The target is a TfoX C-terminal domain-containing protein from Planctomycetota.

Target sequence: MLTWACVGESSMSSKIRMLRNIGPLSSRWLRDAGLIFVDQLRSLGPVAVYQLLQSKGYPVSRNLLWALAAGLQDRDWRELTLDEKSQLEKQLLE

Starting antibody Fv, numbered sequentially along each chain: VH: EVQLVESGGGVVQPGGSLRLSCVASGFTVRNYVMNWVRQAPGKGLEWVAFVTPDFGFKYYAESVRGRFTISRDDSKNTVFLQMDSLRPEDTAIYYCAKNADPDPRQGSGFVFEHWGQGTLVTVSS VL: QSALTQPASVSGSPGQSITISCTGTTSDVLDYDYVSWYQQHPGKAPKAIIFDVSKRPSGISNRFSGSKFGNTASLTISGLQAEDEADYYCAADAITTPILFGGGTKVTVL

The predicted pose of the binder on its target:
């Protein structure tokens, strides 16, 4: 069965710039890197997106990682628990 | 020098199919957003589809979704547009366009920096 | 009608300045910070002349300038020259597409 990520052929009305926690600067970096629609973030996950921006030379901080992870869950990034942040950090090292 | 060369246009009846090709040189297509933009005779520009760098997410204008498929062959440095179920309103010059290099300080990877010469598609009985 | 409205034509004399408007609605256009402008001579592919509202790609004359106010972006061509006679398109980030083009403006140099 095809998944949204594997097919990538939908036009999504949900743009990343409308995502909770994502400000104008982060939105610009994502858009410039070809990340425009939320389904792309869901498919890749917040850690891969963070690493992609980092690898392209964007001056990202962990706040962006928290913003992406929380935003995909429609949560304020300050609501992430220490355990959730630790799991995200572990994925960065893998 | 960056170059984009489209081919595959022609005359076809409604309901027919065409496959457009865009051969790129001077850059690696996998590293950029690559687009198809069309222009009907005497009309303005309309974005049709793009494929994103790296993972190759594909997006389409509503007017072509379900009928057109964009694809990329990295080994040939080529972008394709498969056009099925063609309609008279699809008649246009089809341009391949490369987004600009993103700049972390200035932004703006979403401007069409380089365009091909275009290839004409005519859908008529 | 296009969600980005441009005048169909604008004319001016050599040496004059002209301005082309590009007006959207809040329901169709998300962010006017991503406005770009393209010049197209007859029979040729478009060429980017302005991006991010006011920035010029390398090799574009400083006679071309861009600005925005509210839902309107503007392209100004100063010191109008015969070779500026062309079609001009604005493009912006839109709700339903990653980029939306205006209907185009034909510039005539009298």
């Amino acid at each position: 069965m095809l998944t949204w990520a594997c097919v990538g052929e939908s036009s999504m009305s949900s743009k990343i710039r409308m995502l909770r926690n994502i400000g104008p600067l982060s939105s610009r970096w994502l858009r410039d890197a070809g990340l425009i629609f939320v389904d792309q973030l869901r498919s890749l996950g917040p850690v891969a997106v963070y690493q992609l921006l980092q690898s392209k030379g964007y001056p990202v901080s962990r706040n962006l990682l928290w913003a992406l992870a929380a935003g995909l869950q429609d949560r304020d990034w300050r609501e992430l628990t220490l355990d959730e942040k630790s799991q995200l950090e572990k994925q960065l090292l893998e | 020098e960056v170059q984009l060369v489209e081919s595959g246009g022609g005359v076809v009846q409604p309901g027919g199919s065409l496959r457009l090709s865009c051969v790129a040189s001077g850059f690696t297509v996998r590293n950029y957003v690559m687009n198809w933009v069309r222009q009907a005779p005497g009309k303005g520009l309309e974005w049709v589809a793009f494929v994103t760098p790296d993972f190759g997410f594909k997006y389409y204008a509503e007017s072509v979704r379900g009928r057109f498929t964009i694809s990329r062959d990295d080994s040939k440095n080529t972008v394709f547009l498969q056009m099925d179920s063609l309609r008279p309103e699809d008649t246009a010059i089809y341009y391949c366009a490369k987004n600009a290099d993103p700049d972390p300080r200035q932004g703006s990877g979403f401007v069409f920096e380089h365009w091909g010469q275009g290839t004409l598609v005519t859908v008529s009985s | 009608q296009s969600a980005l409205t441009q005048p169909a034509s604008v004319s001016g004399s050599p040496g004059q300045s002209i301005t082309i408007s590009c007006t959207g609605t809040t329901s169709d256009v998300l962010d006017y910070d991503y406005v770009s402008w393209y010049q197209q001579h007859p029979g040729k592919a478009p060429k980017a002349i302005i991006f991010d509202v006011s920035k010029r790609p390398s090799g574009i004359s400083n006679r071309f300038s861009g600005s925005k106010f509210g839902n309107t972006a503007s392209l100004t061509i100063s010191g109008l020259q015969a070779e500026d006679e062309a079609d001009y398109y604005c493009a912006a980030d839109a709700i339903t597409t990653p980029i939306l083009f205006g209907g185009g403006t034909k510039v005539t140099v009298l």

All structures and binding effects described here are computed predictions, and none has been measured.

The first mutant is light-chain T96N, in CDR-L3, where the threonine makes no consistent contact with the target. Computed binding is essentially unchanged. The asparagine only grazes target Met12, probably too lightly to matter, and the starting sequence remains the working design.

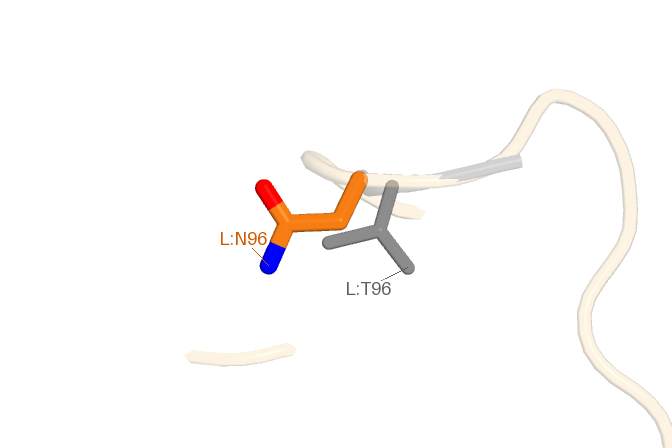
Light-chain T96N, with the old side chain gray and the new one orange; target residues, blue in these close-ups, are too distant to appear here. Only one of the repeated predictions is pictured each time, with dashes for its possible hydrogen bonds; only those that persist from model to model count as bonds in the text.

Light-chain Y34E replaces a CDR-L1 tyrosine that lies against target Arg28 and Arg31. The mutant is predicted to bind more tightly and becomes the working design. Glu34 forms salt bridges with both arginines, so charge pairing with this basic helix is the likely benefit. Heavy-chain CDR-H3 also gains backbone hydrogen bonds to target Trp29 and Asp32.

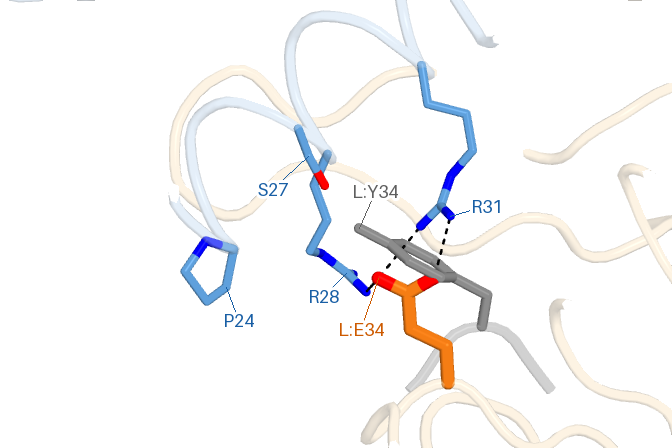
Light-chain Y34E with target Pro24, Ser27, Arg28 and Arg31.

Heavy-chain G109R alters a CDR-H3 glycine that brushes the same two target arginines. Computed binding goes down sharply, and the change is dropped. The mutant cannot be placed reliably on the target, so its contacts are unknown. A long side chain may not fit where glycine sits, and its positive charge would face other positive charges.

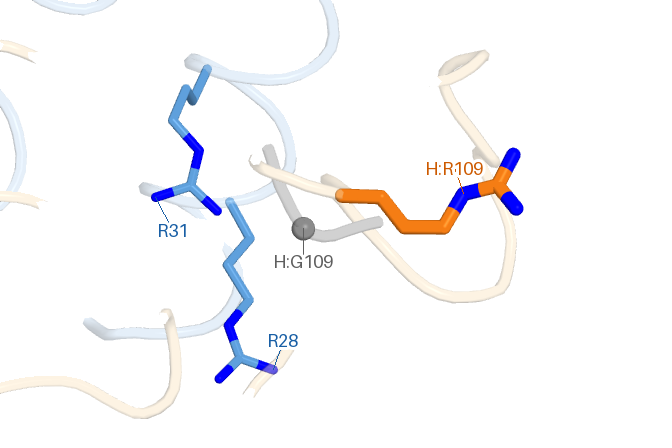
Heavy-chain G109R beside target Arg28 and Arg31.

Nearby, heavy-chain G107P changes a glycine whose backbone hydrogen-bonds to target Arg28. This mutant outperforms the working design in silico and replaces it. The proline ring rests against target Arg28 and Asp32, although neighboring loop residues lose backbone hydrogen bonds to target Arg28 and Trp29. Proline plausibly adds contact surface while stiffening a flexible loop.

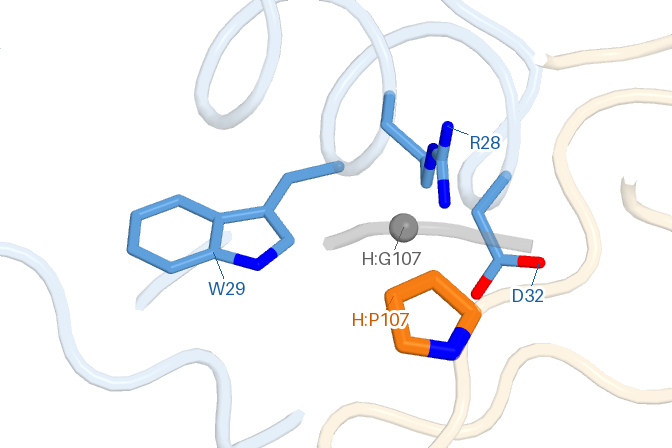
Heavy-chain G107P with target Arg28, Trp29 and Asp32.

Light-chain T96N is tried again, now alongside light-chain Glu34 and heavy-chain Pro107, with the threonine still clear of the target. It makes no appreciable difference to computed binding and is not kept. Asn96 again just reaches target Met12, while light-chain Leu30 picks up contact with target Met18. The position seems peripheral.

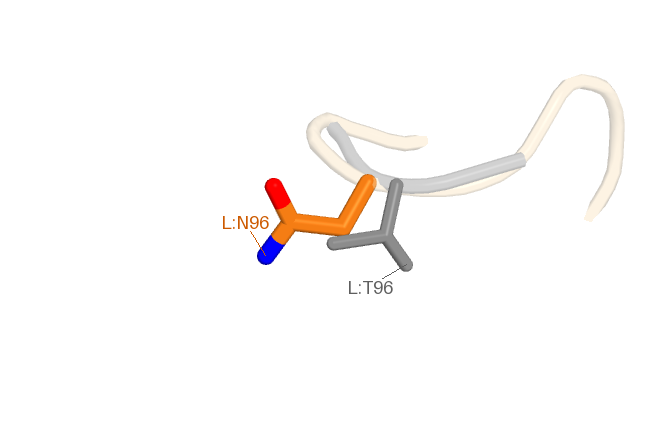
Light-chain T96N, with no target residue near enough to draw.

Heavy-chain F55Y adds a hydroxyl to a CDR-H2 ring that sits against target Leu44. The mutant is predicted to bind about as tightly as the working design, which keeps Phe55. Tyrosine makes the same contact, suggesting that the ring does the work and the hydroxyl is merely tolerated.

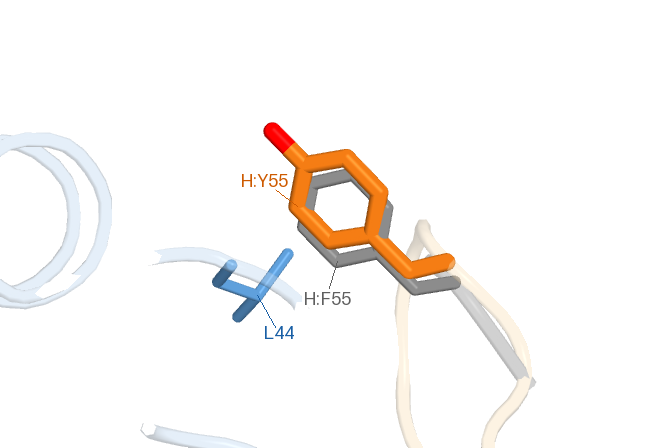
Heavy-chain F55Y next to target Leu44.

The next mutant combines heavy-chain F50L/Y59S with light-chain D33W. In CDR-H2, Phe50 covers target Ile36 and Phe37, while Tyr59 lies along target Phe37, Asp39 and Gln40 and hydrogen-bonds to Asp39. Asp33, in CDR-L1, only skims target Arg28. The combination is computed to be strongly unfavorable and is discarded. Leu50 retains only target Ile36, Ser59 loses the hydrogen bond and most of the packing, and Trp33 finds no stable partner. Removing two aromatic rings around target Phe37 is a plausible cause, but the three effects cannot be separated.

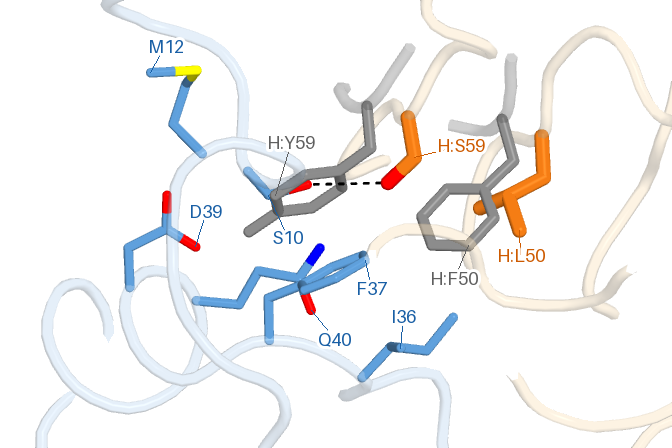
Heavy-chain F50L/Y59S with target Ser10, Met12, Ile36, Phe37, Asp39 and Gln40.

Heavy-chain F50Y changes just the ring that meets target Ile36 and Phe37. The mutant is predicted to bind much more weakly, so Phe50 stays. Like leucine, tyrosine keeps Ile36 but loses Phe37, and several CDR-H3 contacts with target Asp32 disappear. This nonpolar site appears to suit the exact shape of phenylalanine, with little tolerance for a hydroxyl.

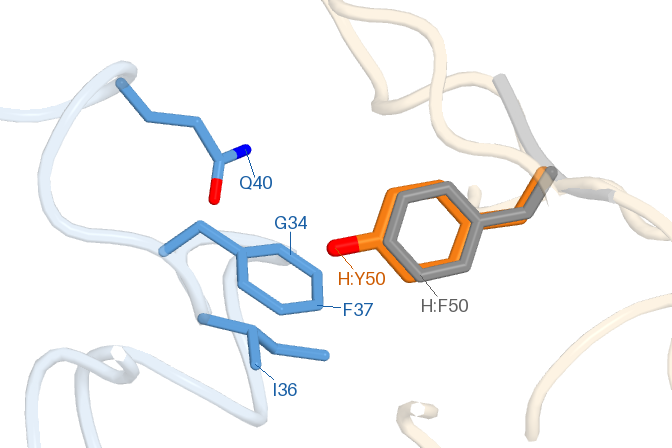
Heavy-chain F50Y with target Gly34, Ile36, Phe37 and Gln40.

Heavy-chain D54N neutralizes a CDR-H2 aspartate that lightly touches target Leu52 and Lys56. It underperforms in silico by a wide margin and is set aside. Asn54 still grazes Lys56, so the contacts alone explain little. The aspartate forms a salt bridge with that lysine in the starting model, which suggests that the lost charge is what matters.

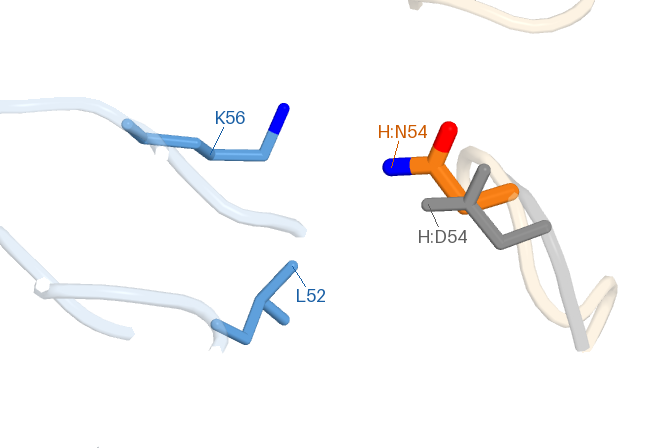
Heavy-chain D54N near target Leu52 and Lys56.

In heavy-chain P104I, the outgoing CDR-H3 proline nestles against the target loop at Gly57 and Tyr58. Computed binding goes down, and the proline is retained. Isoleucine keeps both contacts and adds a backbone hydrogen bond to target Trp29, but heavy-chain Asp103, Pro107 and Ser108 all lose their interactions with target Asp32. Proline may hold the loop in the shape those interactions need.

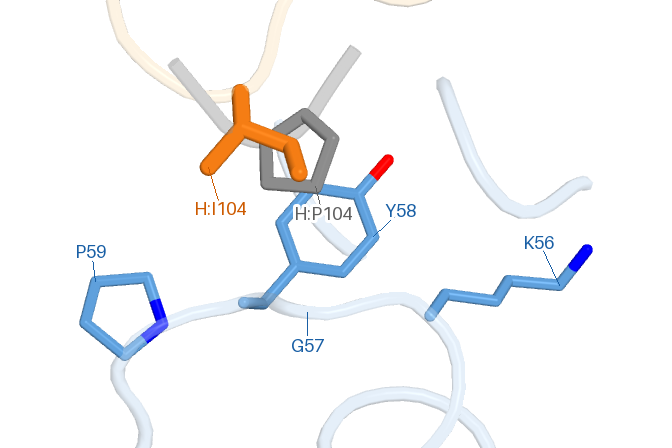
Heavy-chain P104I with target Lys56, Gly57, Tyr58 and Pro59.

Heavy-chain P107G/G109D is then paired with light-chain E34Y. Pro107 rests on target Arg28 and Asp32, Gly109 brushes those residues and Arg31, and Glu34 forms salt bridges with target Arg17, Arg28 and Arg31. The mutant is predicted to bind far more weakly and is not adopted. No dependable model of the complex emerges. Two of the changes undo earlier gains, leaving the starting sequence plus G109D. Since that sequence does dock, suspicion falls on Asp109. With arginine also disfavored there, the problem is probably space or backbone geometry more than charge.

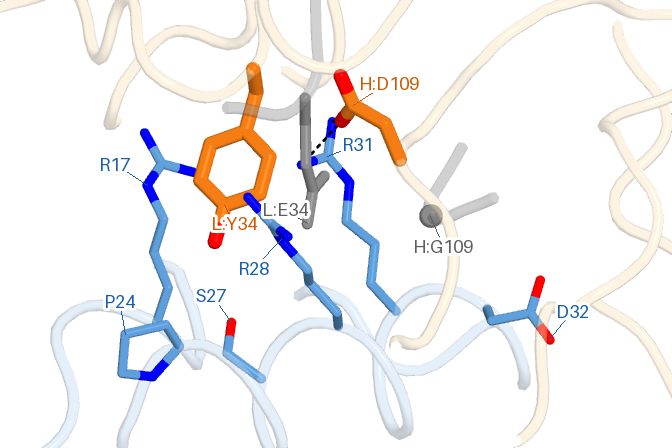
Light-chain E34Y and heavy-chain G109D with target Arg17, Pro24, Ser27, Arg28, Arg31 and Asp32.

Heavy-chain F110D puts an acid in place of the CDR-H3 phenylalanine that contacts target Ile36. This change is computed to be highly unfavorable, and the working design stands. Asp110 forms a salt bridge with target Arg31 but gives up Ile36, and the loop loses several contacts with target Asp32. The new ion pair apparently cannot make up for the hydrophobic packing.

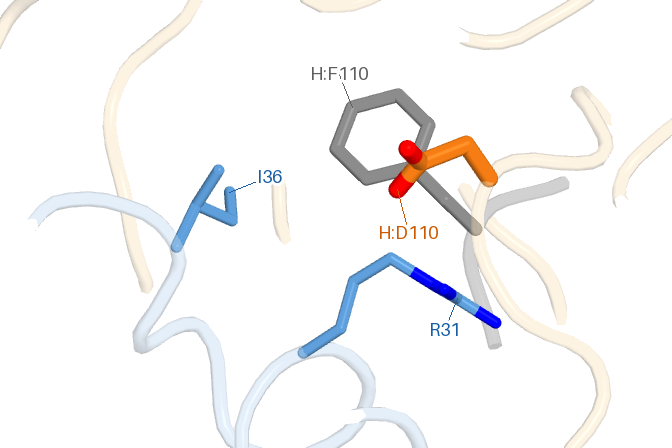
Heavy-chain F110D with target Arg31 and Ile36.

Light-chain D93P replaces a CDR-L3 aspartate that forms salt bridges with target Lys15, Arg17 and Arg31. Computed binding goes down steeply, so the change is rejected. Proline makes only glancing contact with Lys15, and light-chain Glu34 also loses its bridge to target Arg17. The likely cost is leaving this basic cluster without its central counter-charge.

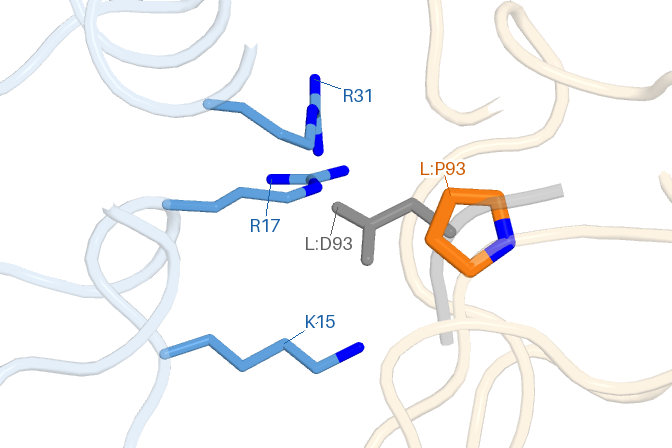
Light-chain D93P with target Lys15, Arg17 and Arg31.

Light-chain L30D introduces an acid at a CDR-L1 leucine that has no persistent target contact in the working design. The mutant underperforms in silico and is not carried forward. Asp30 does form salt bridges with target Lys15 and Arg17, plus a backbone hydrogen bond to Arg17. However, light-chain Glu34 loses Arg17, and CDR-H3 loosens around target Asp32. The extra acid may simply compete for partners that are already engaged.

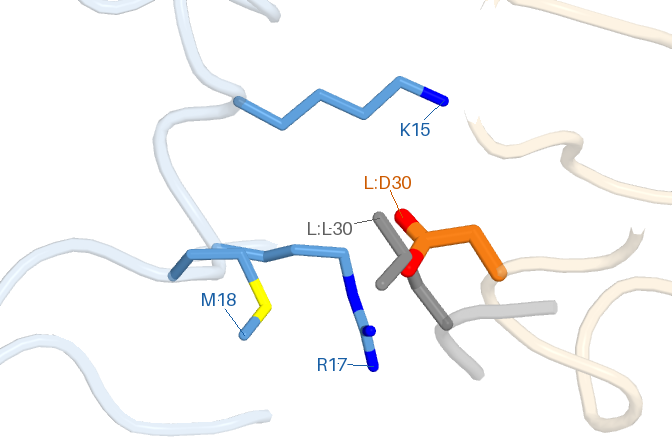
Light-chain L30D with target Lys15, Arg17 and Met18.

Light-chain D93V returns to the aspartate that pairs with target Lys15, Arg17 and Arg31. Predicted binding is much weaker, and Asp93 stays. The mutant has no trustworthy bound arrangement to inspect. Valine restricts the backbone less than proline does, so the two results together point to the missing carboxylate.

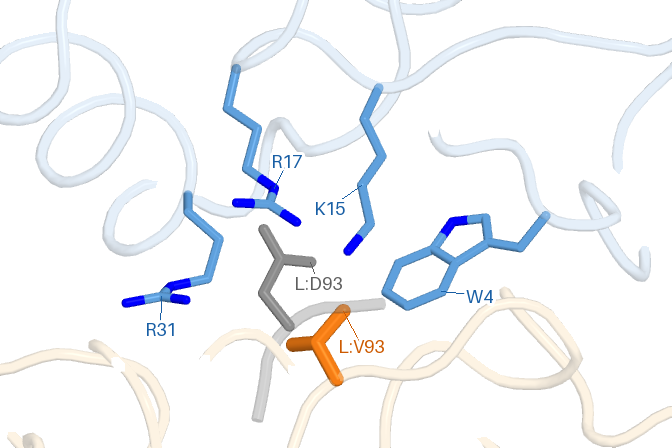
Light-chain D93V with target Trp4, Lys15, Arg17 and Arg31.

Another mutant joins heavy-chain Y32S with light-chain E34Y/T96N. Tyr32, in CDR-H1, and Thr96 make no lasting target contact, while Glu34 pairs with target Arg17, Arg28 and Arg31. The combination is predicted to bind more tightly and becomes the working design. Ser32 stays off the target, Tyr34 again lies against target Arg28 and Arg31, and Asn96 grazes target Met12. Heavy-chain Pro102 gains contact with target Ala33, and heavy-chain Gly109 gains a backbone hydrogen bond to target Arg31. CDR-H3 may be seated better, but the contacts do not reveal which change is responsible. T96N alone is neutral, Y32S is never tested alone, and the preference at light-chain position 34 may depend on its surroundings.

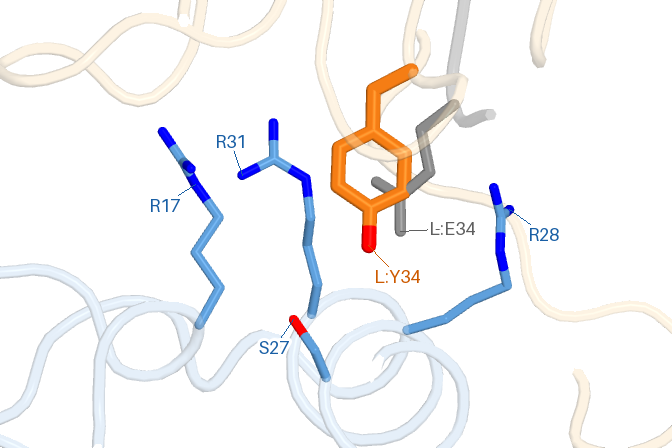
Light-chain E34Y with target Arg17, Ser27, Arg28 and Arg31.

This design is the best overall. It differs from the start by heavy-chain Y32S/G107P and light-chain T96N, has a confidently modelled interface, and is predicted to bind far more tightly than the starting antibody.

Final sequence: VH: EVQLVESGGGVVQPGGSLRLSCVASGFTVRNSVMNWVRQAPGKGLEWVAFVTPDFGFKYYAESVRGRFTISRDDSKNTVFLQMDSLRPEDTAIYYCAKNADPDPRQPSGFVFEHWGQGTLVTVSS VL: QSALTQPASVSGSPGQSITISCTGTTSDVLDYDYVSWYQQHPGKAPKAIIFDVSKRPSGISNRFSGSKFGNTASLTISGLQAEDEADYYCAADAINTPILFGGGTKVTVL

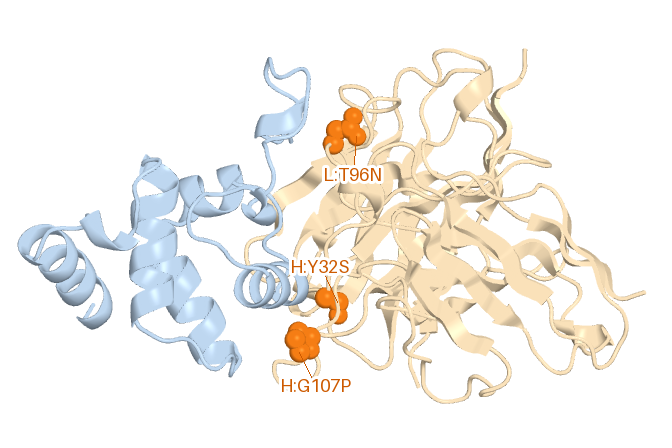
The final complex, with the target pale blue, the antibody pale orange and the side chains that differ from the start shown as orange spheres.

Against this target, the predictions favor aromatic side chains over the patch running from Ile36 to Leu44. That means phenylalanine at heavy-chain positions 50 and 110, either phenylalanine or tyrosine at 55, and probably tyrosine at 59, where it also hydrogen-bonds to target Asp39. Heavy-chain Phe57 contacts this patch too, but is untested.

They also favor specifically placed acids: light-chain Asp93 facing target Lys15, Arg17 and Arg31, and heavy-chain Asp54 facing target Lys56. Light-chain position 34 can meet target Arg28 and Arg31 with either glutamate or tyrosine, depending on context. Along the target helix carrying Arg28 to Asp32, the preferred CDR-H3 has prolines at heavy-chain positions 104 and 107 and glycine at 109.

The changes to avoid, on these predictions, are neutralizing those two aspartates, adding a hydroxyl at heavy-chain position 50 and putting a charged side chain at heavy-chain position 109. Extra acids at light-chain position 30 or heavy-chain position 110 are also disfavored, since both make new salt bridges yet lower computed binding.